Client: The target is a nucleotidyltransferase domain-containing protein from Vibrio parahaemolyticus.

Target sequence: MEMEKLNLDHLPLQKALVESAYNAFVNEENVIAAVLLGSLSSGKGDRVSDADVVVFTKNNFHKNAEPCFAQSEANREIFYRLEGDHNEMAHFKKYIFNDLTSAEIHCLDLSEPFKLSKPFIILFDKDEFIN

Starting nanobody, numbered sequentially like the target: QVQLQESGGGSVQAGGSLRLSCVASGSGYRLLAVDWYRQAPGKQRELVAGITSLGRILYGDFVKGRFTISRDNAKNTVYLQMDSLKPEDTAVYYCAALFRDADLTFEFYWGHGTQVTVSS

Here is the predicted structure of the unmutated complex.
């Protein structure tokens, strides 16, 4: 589990967003792995950087992930929320919160081809799908 | 370069058994998972069972202990043992495999499907 390798101590609000996403998805049977993308994953993040998380799923769990999304946004005041599908196998939500932090969480079902490009940090990887 | 071939379908009376086989391999790829899906006419495809390269197994809710997935690594073969078959299990069964190359490109391949017919 690479969550411990990610150092966001200087960005406590972003750290809390990433940890919320981790905790919301990690224990779901149909969730296989998750990664952090973007400037937070490369060490170039700042107070306005979003938490950009991709969650990989099986068995169409991307269509049934509403409880996970609700958990990830718990205890936060949402200024703006947008959701949609990139395609039938990919569902996402984007958030701007009242504290001016933001997050994107993408659920990508493994039945659709994709390429994972660096930089990224593995939040969890249950069967070494990425490693 | 990818090989993905199902076998073992056919017709059986309700209460009977069938064993499906899937041979899956790919030169230049790491095989990550082999899954069985099924699709009846007019229905959405649904997961029946899956097994990962590390041996973790997942079943669809409707299986309820009637089906067993297993793997023989020496033969590059994944089996689906289907017991206590019901007419509702009538469908085309597809083997599907998830591969990854060294550049972190993930590809999901479908077999051609094998018909399973369960008569009452």
């Amino acid at each position: 589990m690479e969550m411990e390798k990610l150092n966001l101590d200087h960005l406590p609000l972003q750290k809390a967003l990433v940890e919320s996403a981790y905790n919301a998805f990690v224990n779901e049977e149909n969730v296989i792995a998750a990664v952090l993308l973007g400037s937070l994953s490369s060490g170039k993040g700042d107070r306005v950087s979003d938490a950009d998380v991709v969650v990989f799923t099986k068995n169409n769990f991307h269509k049934n992930a509403e409880p996970c999304f609700a958990q990830s946004e718990a205890n936060r005041e949402i200024f703006y929320r947008l959701e949609g599908d990139h395609n039938e196998m990919a569902h996402f939500k984007k958030y701007i919160f009242n504290d001016l932090t933001s997050a994107e969480i993408h659920c990508l079902d493994l039945s659709e081809p994709f390429k994972l490009s660096k930089p990224f940090i593995i939040l969890f990887d249950k069967d070494e799908f990425i490693n | 370069q990818v090989q993905l071939q199902e076998s073992g379908g056919g017709s059986v009376q309700a209460g009977g058994s069938l064993r499906l086989s899937c041979v899956a391999s790919g030169s230049g790829y790491r095989l990550l998972a082999v899954d069985w899906y099924r699709q009846a006419p007019g229905k959405q495809r649904e997961l029946v069972a899956g097994i990962t390269s590390l041996g973790r197994i997942l079943y669809g809710d409707f299986v309820k202990g009637r089906f067993t997935i297993s793997r023989d690594n020496a033969k590059n073969t994944v089996y689906l043992q289907m017991d206590s078959l019901k007419p509702e299990d009538t469908a085309v069964y597809y083997c599907a495999a998830l591969f990854r190359d060294a550049d972190l490109t993930f590809e999901f391949y479908w077999g051609h499907g094998t018909q399973v017919t369960v008569s009452s």

Every structure and binding effect discussed here is computed, and none has been measured in a laboratory.

Client: The starting design is the first reference. The first candidate is R56L, in CDR2. The binder's R56 packs against target D127 and forms a salt bridge with it. Is R56L likely to strengthen binding?

Consultant: No, it probably weakens it, and the predicted loss is large. The model finds no trustworthy placement for L56 on the target. Leucine carries no charge to pair with D127, which is probably part of the cause. The reference keeps R56.

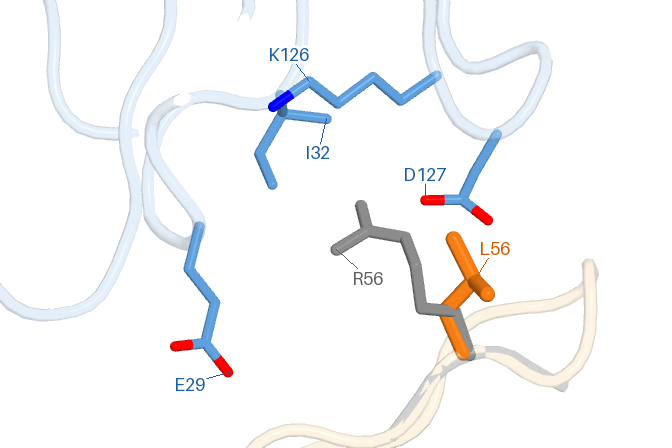
R56L laid onto the reference's pose, with the old side chain in gray, the new one in orange and target residues E29, I32, K126 and D127 in blue. In every panel, a dashed line is a polar contact in that particular model; the discussion ignores those that don't recur across predictions.

Client: Next is T105V, in CDR3. The binder's T105 only grazes target F114 and K115. Good or bad for binding?

Consultant: Good, by prediction, and plainly so. V105 now packs against target K115, although F106 elsewhere in the binder gives up its packing on target I130. Valine is more hydrophobic than threonine, so it may sit better along the carbon chain of the lysine. T105V is carried forward into the reference.

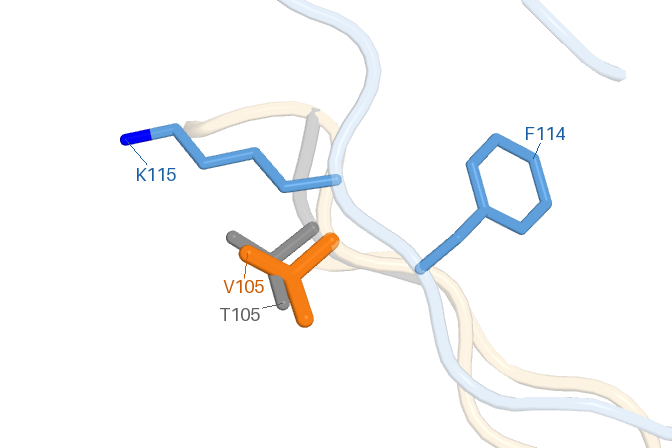
T105V beside target residues F114 and K115.

Client: The next candidate is S53T, in CDR2. The binder's S53 has just a slight contact with target D127. Choose one label: beneficial, detrimental or neutral.

Consultant: Detrimental, in the model's estimate, by a clear but not dramatic margin. T53 keeps no steady contact with the target, even though F106 regains its packing on I130. The lost contact is so slight that it doesn't really explain the drop. The reference retains S53.

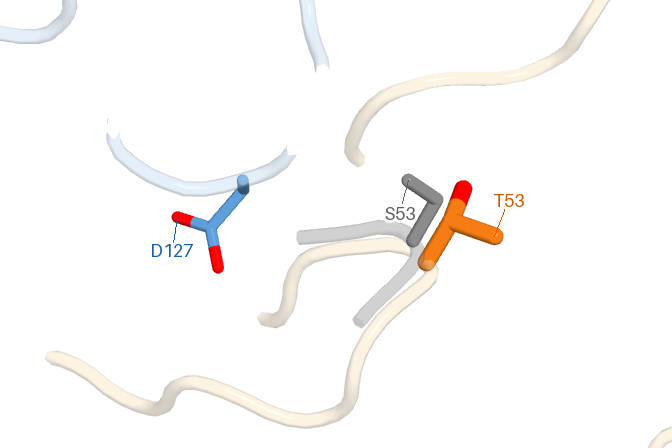
S53T beside target residue D127.

Client: Now F108Q, near the end of CDR3. The binder's F108 packs against target S111. What is the effect of this replacement on affinity?

Consultant: Affinity is predicted to increase, and by a lot. Q108 still packs against S111, and the neighboring binder residue E107 now packs against target P113. A polar side chain may simply suit a serine better than a large aromatic ring does, though the contacts alone don't account for so big a gain. F108Q joins the reference.

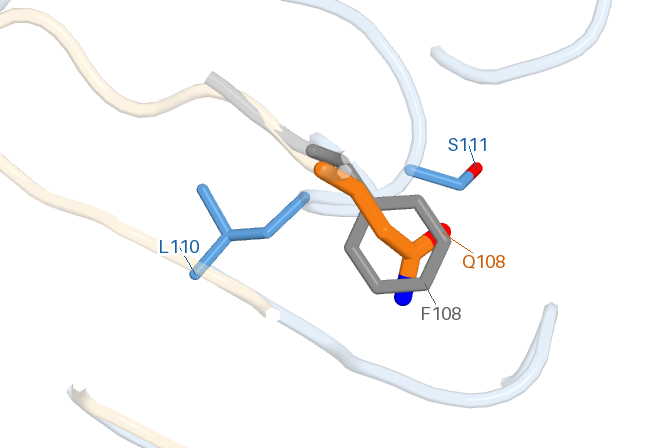
F108Q beside target residues L110 and S111.

Client: Then R30L, in CDR1. In the reference, the side chain of R30 hydrogen-bonds to the target's backbone at E128 and N131. Up, down or flat?

Consultant: Down, and steeply, according to the predictions. L30 comes with no reliable binding arrangement. Its side chain cannot hydrogen-bond, so the likely problem is that nothing replaces those two links to the target's backbone. R30 stays.

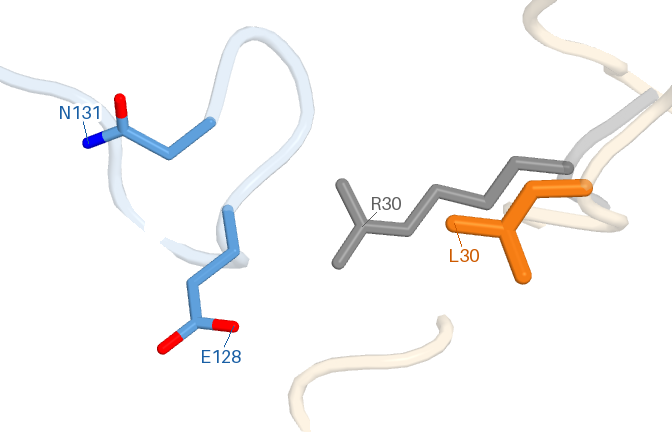
R30L laid onto the reference's pose, with target residues E128 and N131.

Client: Another arginine: R100V, in CDR3. The side chain of R100 hydrogen-bonds to the target's backbone at F129 and I130. Does the replacement sacrifice binding strength?

Consultant: Yes, a great deal of strength is sacrificed in the prediction. The modelled complex is no longer dependable with V100. Valine's side chain offers no hydrogen bonds, which probably leaves the backbone at F129 and I130 without a partner. The reference still has R100.

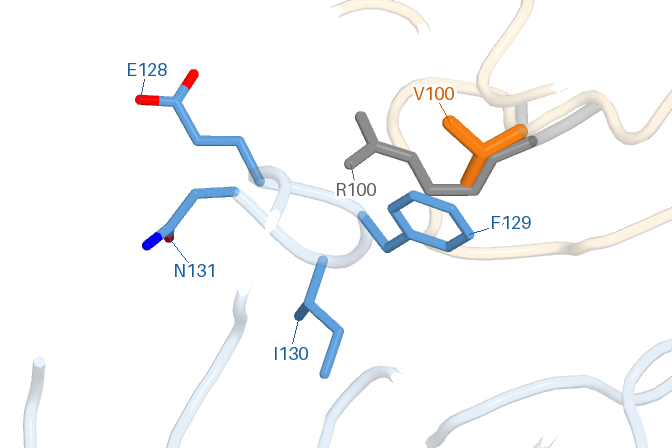
R100V laid onto the reference's pose, with target residues E128, F129, I130 and N131.

Client: Back to CDR2 with R56K. R56 packs against target D127 and pairs with its charge, and lysine is also positive. Is this candidate likely to strengthen binding?

Consultant: No, it probably weakens it, again severely. The model cannot place K56 with any confidence. Since lysine keeps the positive charge, charge alone cannot be what matters here. Arginine's larger, flatter head group may be needed, but the contacts don't settle it. R56 remains.

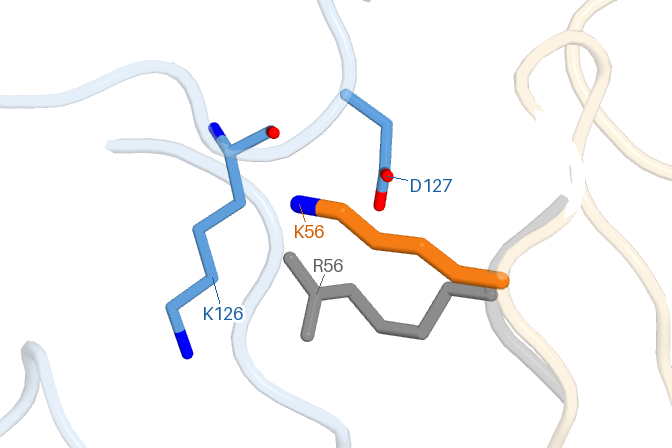
R56K laid onto the reference's pose, with target residues K126 and D127.

Client: D103L is next, in CDR3. The binder's D103 touches target K115 and L116 only lightly. Good or bad for binding?

Consultant: Bad, with a large predicted loss. No credible pose emerges for L103. The replacement removes a negative charge near a target lysine, which may hurt, but such light contacts don't explain a fall of this size. The reference holds on to D103.

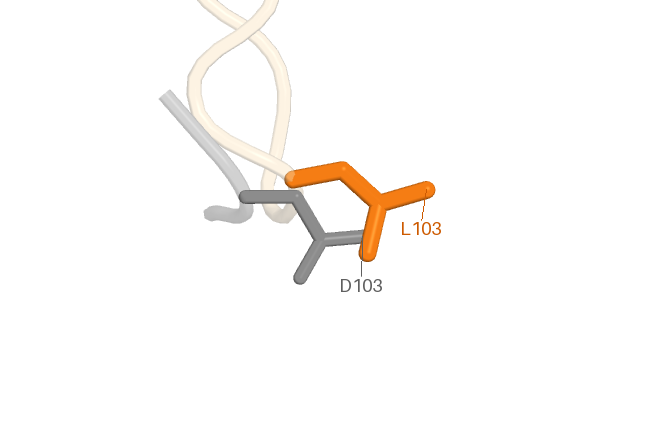
D103L laid onto the reference's pose, where no target residue is close enough to be drawn.

Client: Now L32Y, in CDR1. The binder's L32 packs against target F129. Beneficial, detrimental or neutral?

Consultant: Detrimental, and strongly so by prediction, despite a longer list of contacts. Y32 packs against target I32, D127, E128 and F129, and its side chain hydrogen-bonds to the backbone of K126. Meanwhile, three other binder residues lose contacts: T52 its packing on F129, R100 its hydrogen bond to the F129 backbone, and F106 its packing on L110. The bulkier tyrosine probably gains its contacts at its neighbors' expense. L32 is kept.

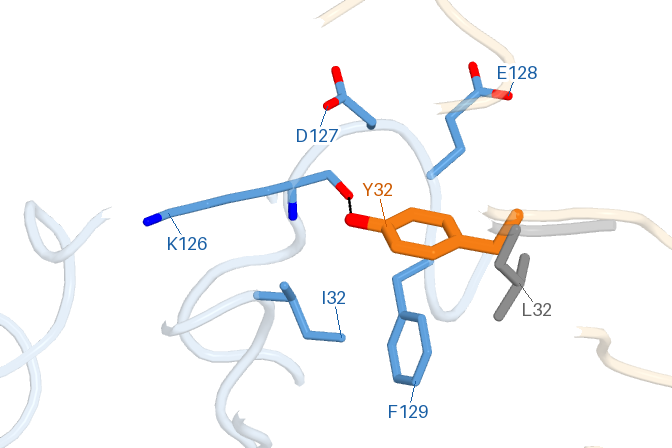
L32Y beside target residues I32, K126, D127, E128 and F129.

Client: Consider R56Q, which puts a polar but uncharged side chain where R56 packs against and salt-bridges target D127. What does it do to affinity?

Consultant: Affinity is expected to decrease sharply. Q56 gives no convincing pose either. Glutamine cannot form the salt bridge, a likely contributor, but lysine can and fares badly too. So far the position accepts neither a lost charge nor a different positive side chain. The reference is unchanged.

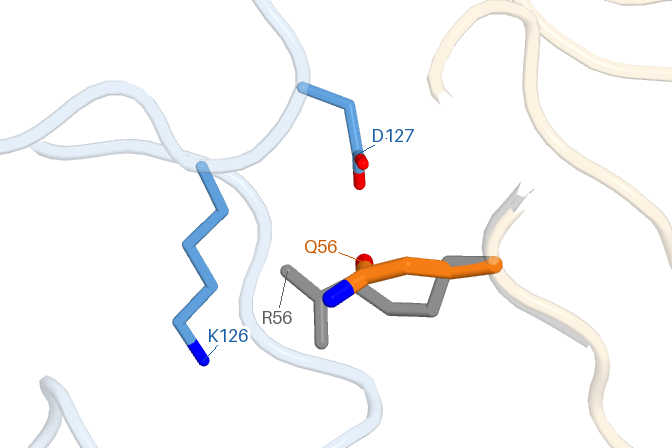
R56Q laid onto the reference's pose, with target residues K126 and D127.

Client: F106L, in CDR3. The ring of F106 packs against target L110 and F129, while its backbone pairs with the backbone of target F114. Up, down or flat?

Consultant: Down, by a wide predicted margin. With L106, the model loses its grip on how the two proteins meet. Leucine is hydrophobic too, but smaller and without an aromatic ring, so it probably fills the space between L110 and F129 less well. F106 stays in place.

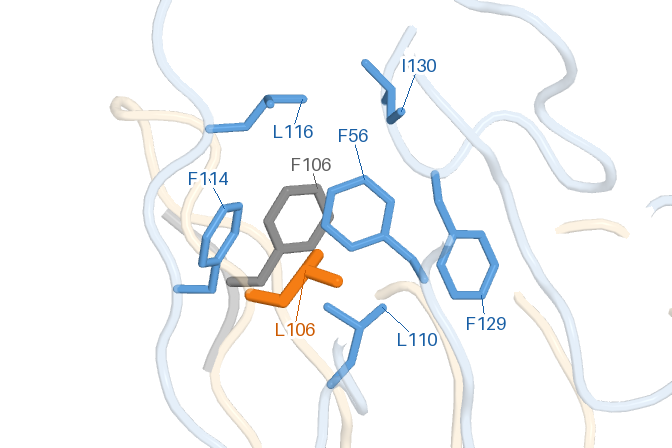
F106L laid onto the reference's pose, with target residues F56, L110, F114, L116, F129 and I130.

Client: D103F returns to the residue that lightly touches target K115 and L116. Does it sacrifice binding strength?

Consultant: Yes, and heavily, if the prediction holds. F103 has no dependable placement. Leucine and phenylalanine differ in size and shape, yet both remove the aspartate's negative charge and both do badly, so the charge may matter. The contacts themselves still don't show why. The reference keeps D103.

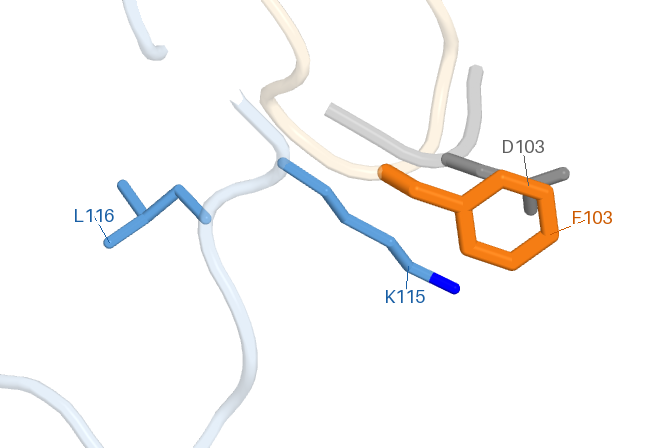
D103F laid onto the reference's pose, with target residues K115 and L116.

Client: S53R revisits CDR2, where S53 has its slight contact with target D127. Is it likely to strengthen binding?

Consultant: Yes, likely, with a clear predicted gain. R53 packs against target D127 and E128, its side chain hydrogen-bonds to the D127 backbone, and it forms a salt bridge with E128. A long, positive side chain probably suits this acidic pair in a way that serine and threonine cannot. S53R becomes part of the reference.

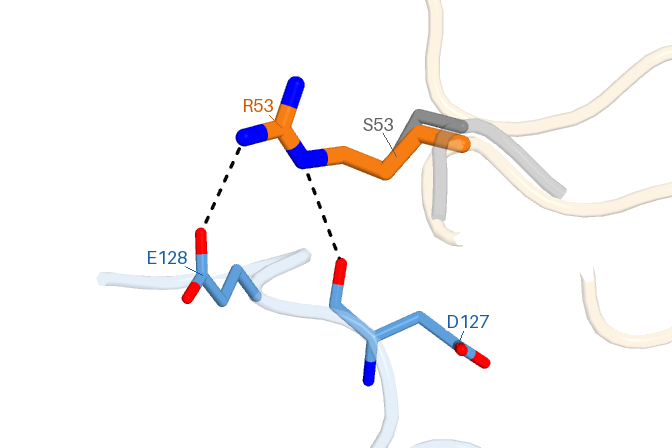
S53R beside target residues D127 and E128.

Client: F106V is another smaller side chain where F106 packs against target L110 and F129 and pairs with the F114 backbone. Good or bad for binding?

Consultant: Bad, by a large predicted margin. The binder shifts on the target: V106 packs against F114, and its backbone pairs with L116 instead. L32 now packs on I130 rather than F129, A33 packs on F129, and Y37 hydrogen-bonds to the L110 backbone, but R30 loses both of its backbone hydrogen bonds. As with leucine, the missing bulk and ring are the probable cause. F106 is retained.

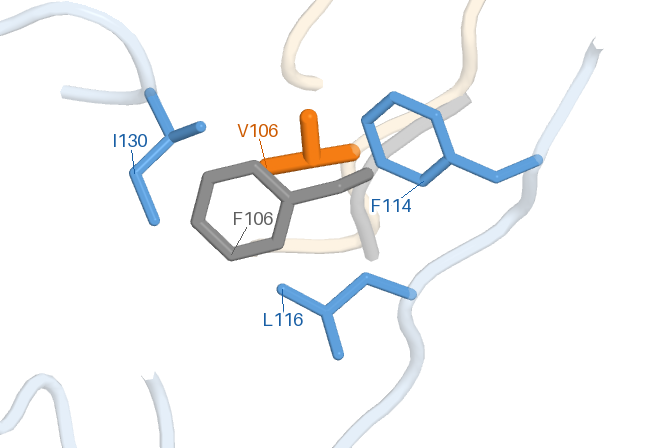
F106V, with the old binder laid onto the new pose, and target residues F114, L116 and I130.

Client: A33V, in CDR1. The binder's A33 packs against target K58. Which label fits?

Consultant: Detrimental, to a moderate degree, in the prediction. V33 packs against target F129 instead of K58. Elsewhere in the binder, Y37 loses its hydrogen bond to N59 and R53 its packing on D127. The extra bulk probably disturbs these neighbors. A33 stays.

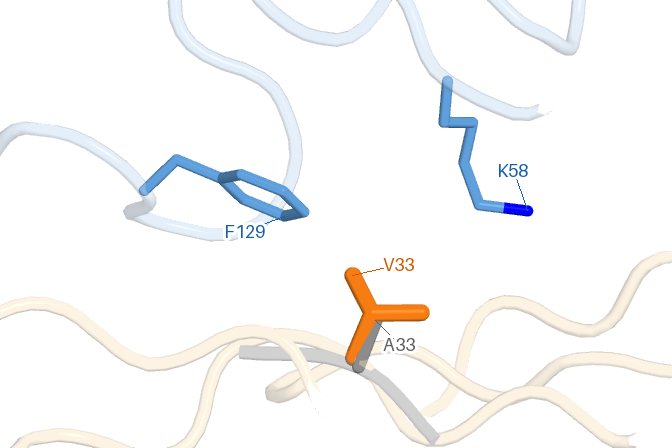
A33V beside target residues K58 and F129.

Client: Which design is the overall best?

Consultant: The reference as it now stands, with T105V, F108Q and S53R. It is predicted to bind far better than the starting design.

Final sequence: QVQLQESGGGSVQAGGSLRLSCVASGSGYRLLAVDWYRQAPGKQRELVAGITRLGRILYGDFVKGRFTISRDNAKNTVYLQMDSLKPEDTAVYYCAALFRDADLVFEQYWGHGTQVTVSS

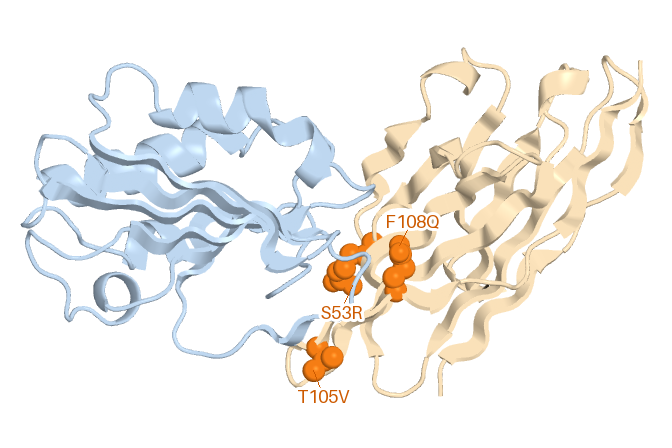
The whole final complex, with the target in pale blue, the binder in pale orange and the side chains that differ from the start as orange spheres.

Client: What does this target want from a binder?

Consultant: The predictions favor arginines facing its acidic loop and exposed backbone. R30 and R100 reach the backbone from E128 to N131, and each fails when swapped for the one hydrophobic residue tried there. R56 faces D127, and leucine, lysine and glutamine all fail in its place. At 53, arginine beats serine, and threonine does worse than serine.

Hydrophobic positions need the right size. F106 should stay phenylalanine, since leucine and valine both fail. L32 is favored over tyrosine against F129, and A33 over valine near K58. Along the strand at K115, valine is preferred to threonine at 105.

Polarity matters as well. Glutamine is favored over phenylalanine at 108, beside S111, and D103 is best left alone, though its contacts don't say why. D35, which salt-bridges K58, is untested, so its importance is only presumed.

What to avoid is trading away an arginine, shrinking F106, or adding bulk at 32 or 33. A longer list of contacts at one residue is no guarantee of a better predicted binder, as L32Y shows.